Antibody Fv variants against a Burkholderiales lysozyme inhibitor LprI N-terminal domain-containing protein

Target sequence: MRLLSLLLASLTLTASALAAQPSSDAAFYLEASDCTAGFKDRVVQHLKQPPSDKRNQAILKDTEHGFVFIGVAYKKGLRNPEADQMLKAAEGRWSQLAPAQQASRLSRCTLQADHLMADVTSLERFLVRNRAQARVDKLLAKEQRPPAP

Starting Fv, numbered sequentially along each chain: VH: QVQLVESGGGVVRPGRSLRLSCAASGFTFTLYRMNWVRQAPGKGLEWVAYIRSQGGEKYYRDSVKGRFTISRDDSKNTLYLQMNSLRTEDTAVYYCARGYISDGRPFSDGNELDVWGLGTTVTVSS VL: DIVMTQSPLSLSVTPGEPASISCRSSQSLLDSDGDYLLDWYLQKPGHSPQLLIYLLDLRASGVPDRFSGSGSGTEYTLKISRVEAEDVGVYYCMQDLQIPYTFGQGTKLEIK

Backbone model:
């Protein structure tokens, strides 16, 4: 029964979170992981399109949004290996969504990421943007590598 | 320009401690993960540890775990390696090396070491 | 731990001739994104190491195009199309797929 499954999941998270974090942080970590998985997936989809400045700016924006969720989760106390485990689980959940559900979820994730970017400090925003640019530069370098000799 | 300079090496007996420092300049230090790599006399390169940007997570090779502590002070652009309970097999030149800026978790970006310091020599002998 | 094995351990080359250095890993270096996490470094005599190649086949900034990397599975190769005197030193492959990151034993390149 759906209600019993949610209660069991809540009890499990509460037991794990009571050692270190309030349950509102646990809910944020779950949302951050799901949104990061979605932005990561959309970056992959953009990379399948022909190169263009418009495409590359969309990749950068999705990457910045993923990193602001990761950065805020880290600031709240989320650490590896738990962070990696949560993202992997979120990627699994993401793959089960229909395309319309993915699009709807990404719209909500984008609004939340925009709010996080506005609320973080100037230094934190600078770090997110620099990390995102470095990631995009590496992705684009991999696209342009010469054929094997 | 972009530069890493290690200091704090020396000659010590087994069981003693040393603290290595690495002064960074010419780049935005706080953005980068930072590494220690060592090279025993006449031997190859051996990765020792890295620390995530802004002093988060720390990772070590097994042979130094519990004895060595990597740390950073971003306000001073300085990386550290505290080496306790030193052994003769820790004898090496120690390099600091700049890693990649992006976190490889949850994104797999690697850890290519694109800037290296000059090295500082640690000799542990009885 | 992932073991990295280089061959040959020593190589003498006439200037202008090609050189090839092999690196084998004890397991595939392919990551979940489809990239091989293998790097190459050169340590010139009396100097610190310098990055040559990362992500299997991407040249680091300032590295001449006579250096190329390739490979798949567990077998990787660094090629120098025409060896020059400045290429002398010890070449290391390194995997950065998983901790601990590990280097090959090194290949010493000399000029005949």

All structures and binding outcomes here are computed predictions, and none comes from an experiment.

1. VH Y100K with VL D57E gives a large predicted loss against the starting Fv, which remains the template. In CDR-H3, Y100 lies against target A134 and K138 and hydrogen-bonds to the A134 backbone, while D57 in CDR-L2 pairs with target R145. The variant cannot be placed reliably. Repulsion between the new lysine and K138 is plausible, but neither mutation is tested alone.

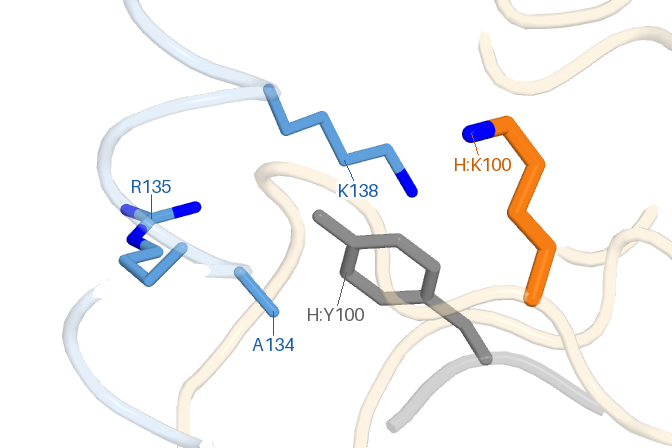
VH Y100K laid onto the template's pose near A134, R135 and K138, with the old side chain gray, the new one orange and target residues blue. Only one of the repeated predictions is pictured each time, with dashes for its possible hydrogen bonds; the text goes by what most predictions agree on, which may be fewer bonds.

2. VH S102Q and VH D109E, both in CDR-H3, send computed binding sharply down. S102 only grazes target R131, whereas D109 forms a salt bridge with target R135 and a backbone hydrogen bond to K138. Both replacements are longer and may crowd this helix, though the modelled pose is too uncertain to tell.

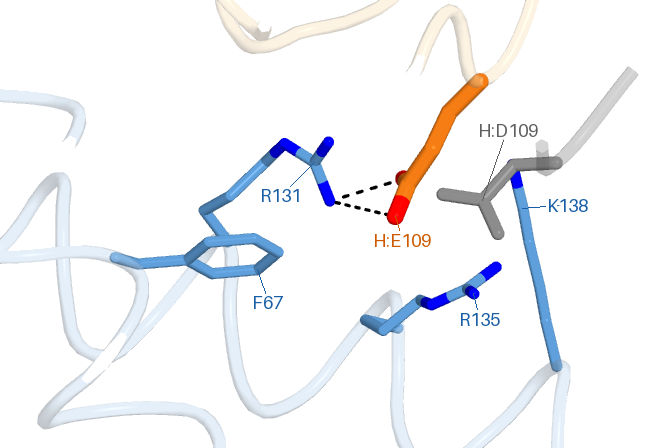
VH D109E with target F67, R131, R135 and K138.

3. VH T30I is computed to be favorable and enters the template. The CDR-H1 threonine hardly reaches target L127, while isoleucine settles against L123, one helical turn away. A larger, nonpolar side chain probably suits this leucine patch better than a hydroxyl does.

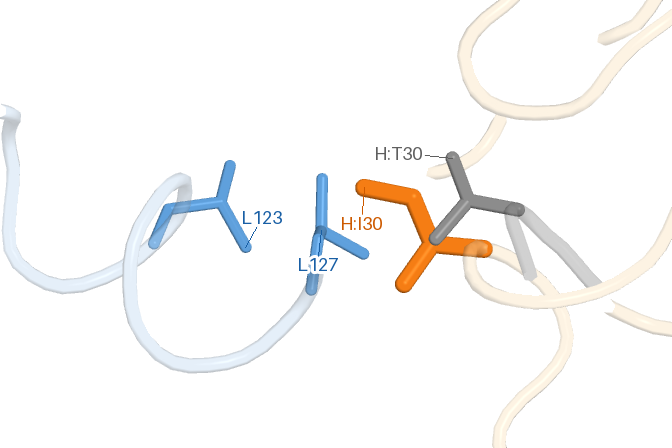
VH T30I beside target L123 and L127.

4. VH S108P with VL L55I leaves predicted affinity about level, and neither is kept. Proline gives up a marginal CDR-H3 contact with target R135. In CDR-L2, isoleucine reproduces leucine's contacts with target K138, K142 and R145. Elsewhere, VH S102 and D103 engage the target while VH I30 and VL Y54 lose contacts, shifts that may cancel.

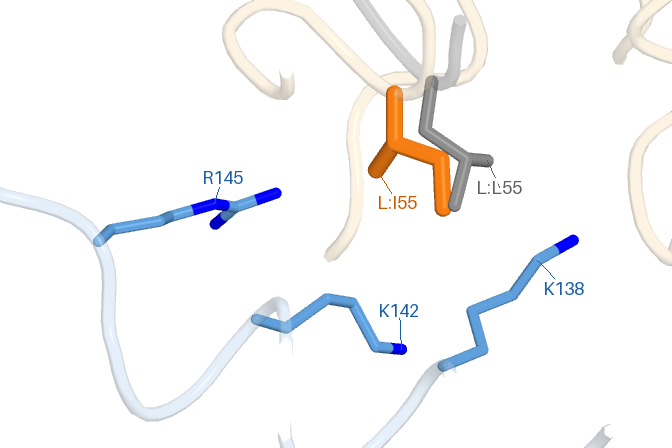
VL L55I with target K138, K142 and R145.

5. VH R52D and VH P106W produce a large predicted gain, and both are carried forward. In CDR-H2, R52 rests on target Y74 but holds a positive charge near target R131. Aspartate removes that likely repulsion, stays against Y74 and hydrogen-bonds to it. In CDR-H3, tryptophan trades proline's contacts with target D84 and L87 for T36 and I70, offering a broader nonpolar surface. VH G56 and E57 also gain hydrogen bonds to target Y74 and N80, respectively. This round cannot divide the credit between the mutations.

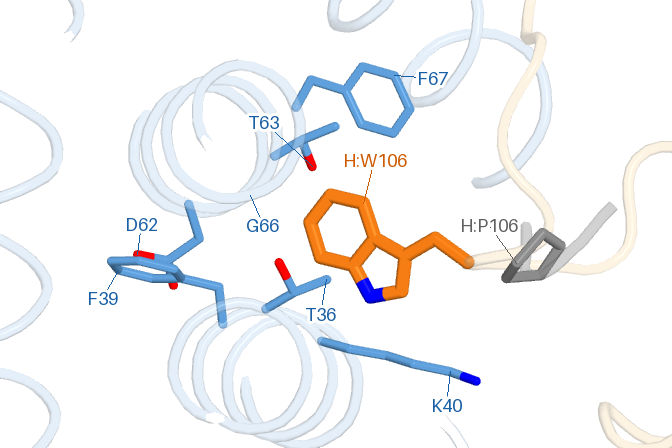
VH P106W among target residues including T36, F39, K40 and F67.

6. With VH S53A and VH E57D in CDR-H2, predicted affinity is lower. Alanine lacks the hydroxyl that bonds to target R131. The shorter acid at 57 exchanges a bond to the target N80 backbone for a salt bridge with R79 and a bond to Y74, while VH D52 loses its hold on Y74. The new contacts apparently do not repay those lost.

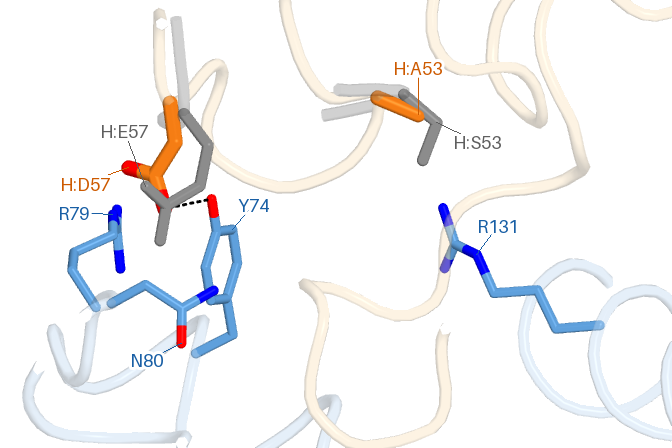
VH S53A and VH E57D with target Y74, R79, N80 and R131.

7. VH Y100D makes little difference to computed binding and is not adopted. The ring's packing and its hydrogen bond to target A134 give way to a salt bridge with K138, and VH F107 gains contact with target L139. Beside this basic helix, a complementary charge seems a fair exchange for the tyrosine.

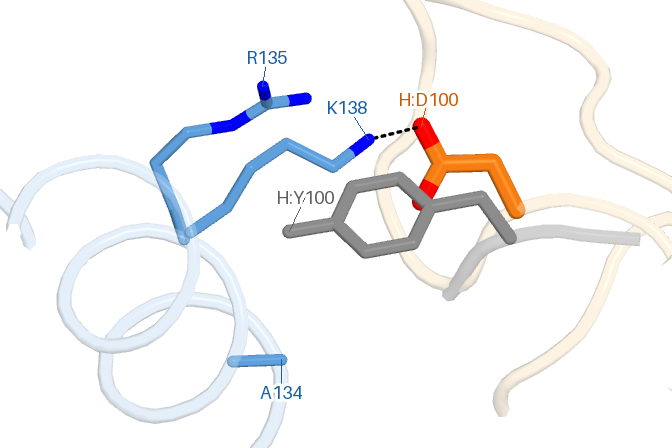
VH Y100D near target A134, R135 and K138.

8. The pair VH E57D and VH R105S is inferior by the score. Aspartate retains glutamate's contacts with target R79 and N80, and position 105 in CDR-H3 stays at the fringe, near target D84. VH Q54 loses its hydrogen bond to target R131, but the contacts offer no firm explanation. E57D is shared with round 6, which casts suspicion on the shorter acid without isolating it.

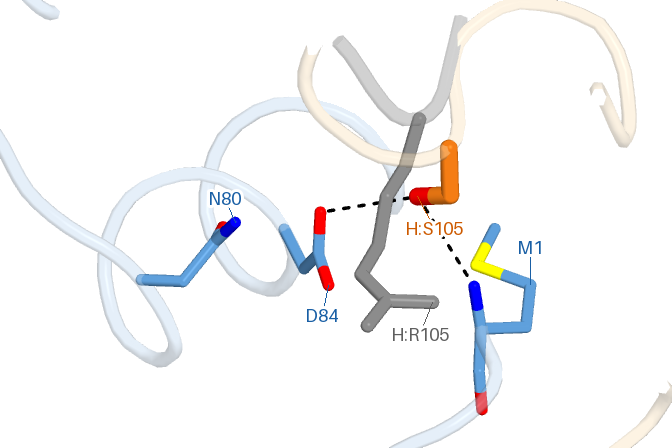
VH R105S with target M1, N80 and D84.

9. VH R105T with VL D57S is computed to be roughly neutral, so the template stands. Threonine, like arginine, only skims the target around N80 and D84. Serine replaces the salt bridge to target R145 with a hydrogen bond, which may be enough there. The bond from VH Q54 to target R131 disappears again, making it a doubtful explanation for round 8.

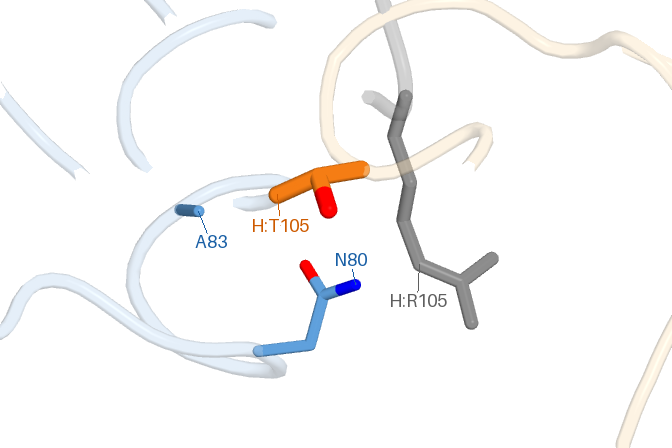
VH R105T near target N80 and A83, with the template laid onto the variant's pose.

10. VH D103G leaves computed binding essentially unchanged and is set aside. The aspartate brushes target R131, and glycine is similarly peripheral to R135. Despite the nearby positive charges, this CDR-H3 acid forms no salt bridge in the template and appears to contribute little.

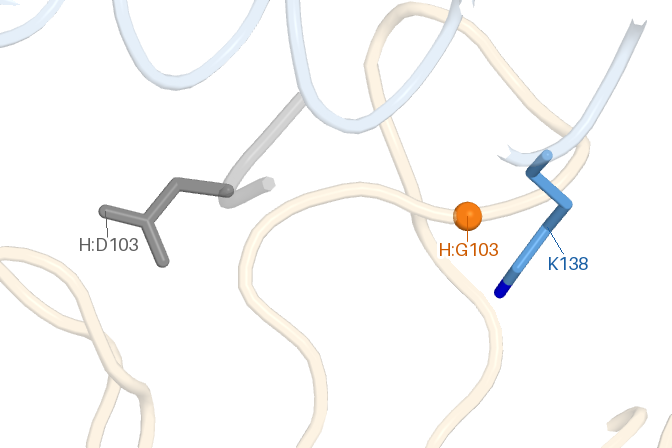
VH D103G and target K138, with the template superposed on the variant's pose.

11. Together, VH Y100D and VL D57S are about even with the template by the score, and neither is retained. D100 again pairs with target K138, while S57 touches target R145 without a salt bridge. Since Y100D alone is also neutral, the charge at VL 57 looks dispensable in this setting.

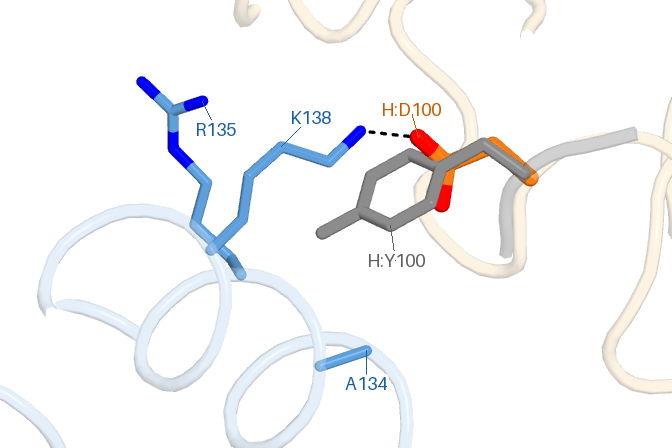
VH Y100D alongside target A134, R135 and K138.

12. VH D52M brings a predicted loss. Aspartate both touches and hydrogen-bonds to target Y74, whereas methionine finds no stable partner. VH Q54 and G56 also lose contacts with Y74, and VH I30 leaves target L127. A short polar residue at 52 probably helps seat CDR-H2 around the tyrosine, so merely avoiding a positive charge seems insufficient.

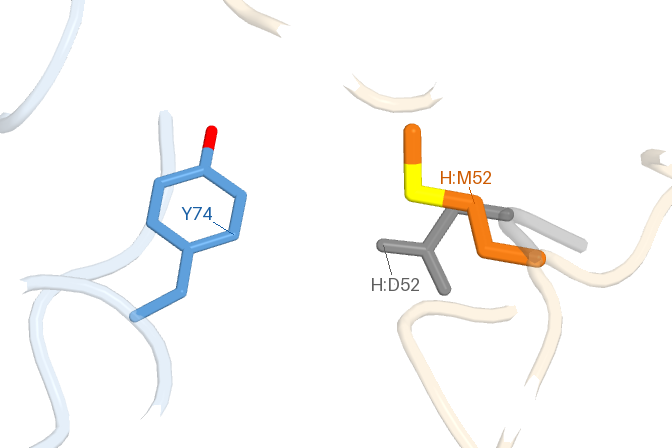
VH D52M beside target Y74.

13. Computed binding goes down with VH Q54F and VH D109E. Glutamine lies against target Y74 and R131 and hydrogen-bonds to the latter. Phenylalanine touches G71 and R131 but cannot supply that bond, and VH D52 and G56 lose their bonds to Y74. At 109, the backbone bond to target K138 fades to a glancing contact. Either mutation could be responsible, although D109E also features in the predicted loss of round 2.

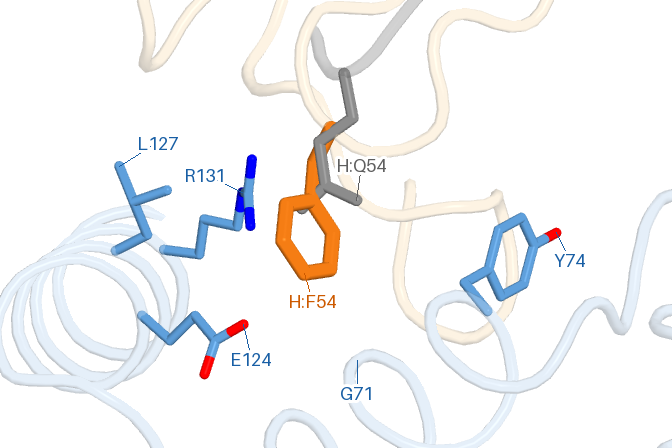
VH Q54F with target G71, Y74, E124, L127 and R131.

14. VL Y54F has no appreciable effect on predicted affinity and is not taken up. Either ring at this framework position rests against target K138. The contact presumably relies on the aromatic surface meeting the lysine's hydrocarbon chain, with little need for the hydroxyl.

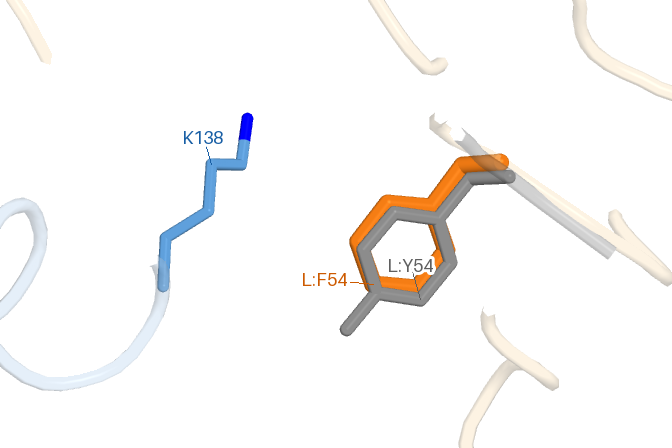
VL Y54F next to target K138.

15. VH E112Q yields neither a clear predicted gain nor a loss, and the template keeps glutamate. The CDR-H3 salt bridge to target K138 becomes a hydrogen bond, and VH Q54 loses its bond to target R131. A neutral polar partner of similar length appears to serve K138 adequately.

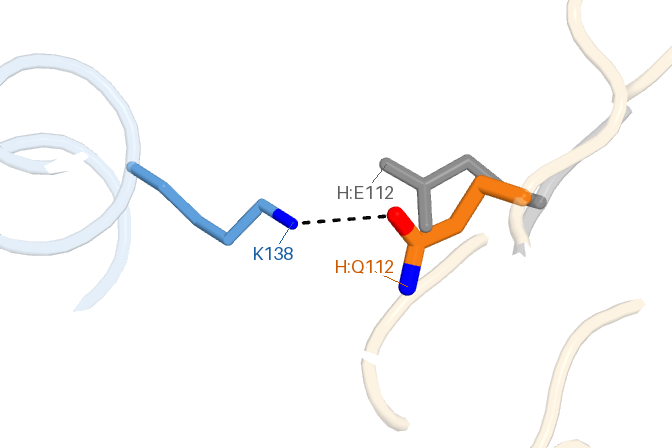
VH E112Q with target K138.

16. With VH W106E and VL D57E, computed binding holds roughly steady, and neither is carried forward. Glutamate at 106 gives up tryptophan's contacts with target T36 and I70 and makes no lasting replacement. The longer acid at VL 57 preserves the salt bridge to target R145, though VL L55 and VH Q54 lose hydrogen bonds. The contacts do not explain this tolerance, which cautions against crediting round 5 to tryptophan alone.

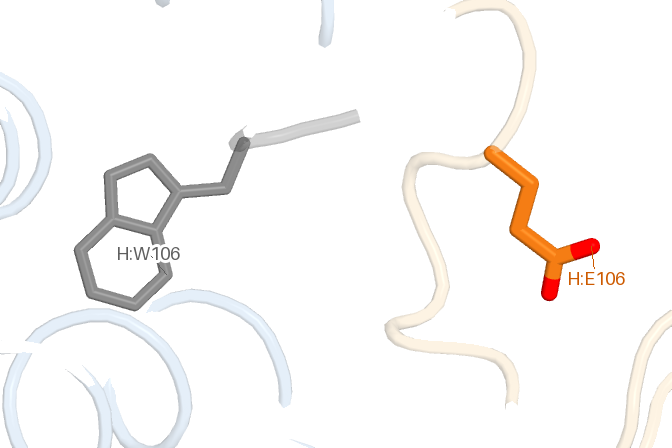
VH W106E, with the template laid onto the variant's pose and no target residue near enough to draw.

17. VH Y100P with VH R105S is superior by the score and becomes the template. Proline surrenders tyrosine's contacts with target A134 and only just reaches K138, while S105 gains a backbone hydrogen bond to target N80. Proline may restrain CDR-H3 in a shape that suits the smaller residue at 105. Neither mutation is isolated, and R105S makes no such bond in round 8, so its effect may depend on context.

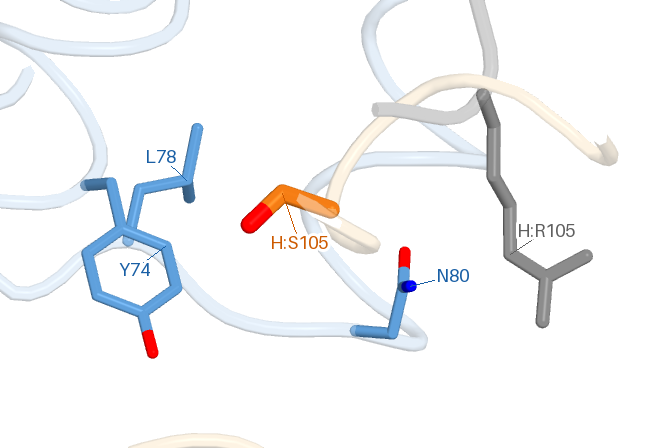
VH R105S near target Y74, L78 and N80, with the previous template laid onto the variant's pose.

The best design of the series carries VH T30I, R52D, Y100P, R105S and P106W with an unchanged VL, and has a confidently modelled interface and much higher predicted affinity than the start.

Its sequence: VH: QVQLVESGGGVVRPGRSLRLSCAASGFTFILYRMNWVRQAPGKGLEWVAYIDSQGGEKYYRDSVKGRFTISRDDSKNTLYLQMNSLRTEDTAVYYCARGPISDGSWFSDGNELDVWGLGTTVTVSS VL: DIVMTQSPLSLSVTPGEPASISCRSSQSLLDSDGDYLLDWYLQKPGHSPQLLIYLLDLRASGVPDRFSGSGSGTEYTLKISRVEAEDVGVYYCMQDLQIPYTFGQGTKLEIK

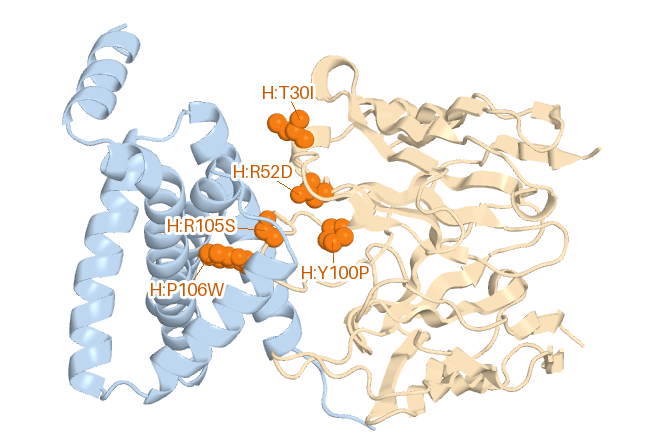
The final complex, with the target pale blue, the Fv pale orange and side chains that differ from the start as orange spheres.

The predictions favor nonpolar CDR-H1 side chains, VH I30 and L31, against the target's L123 and L127 patch. Around target Y74, N80 and R131, they favor a polar CDR-H2. Aspartate at VH 52 has the most direct support, while the case for S53, Q54 and E57 rests on paired mutations.

In CDR-H3, they favor VH P100 and S105 together. VH W106 and F107 cover the largely nonpolar surface around target I70 in the final model, although W106 appears replaceable and F107 is never varied. The target's basic stretch of R135, K138, K142 and R145 is met by VH D109 and E112 and by VL D33, D35 and D57. Aspartate is the safer choice at VH 109, whereas VH 112 and VL 57 tolerate neutral polar residues.

The predictions weigh against methionine at VH 52 and, less directly, against positive charge at VH 52 or 100, a shorter acid at VH 57, a longer one at VH 109, and nonpolar replacements at VH 53 or 54.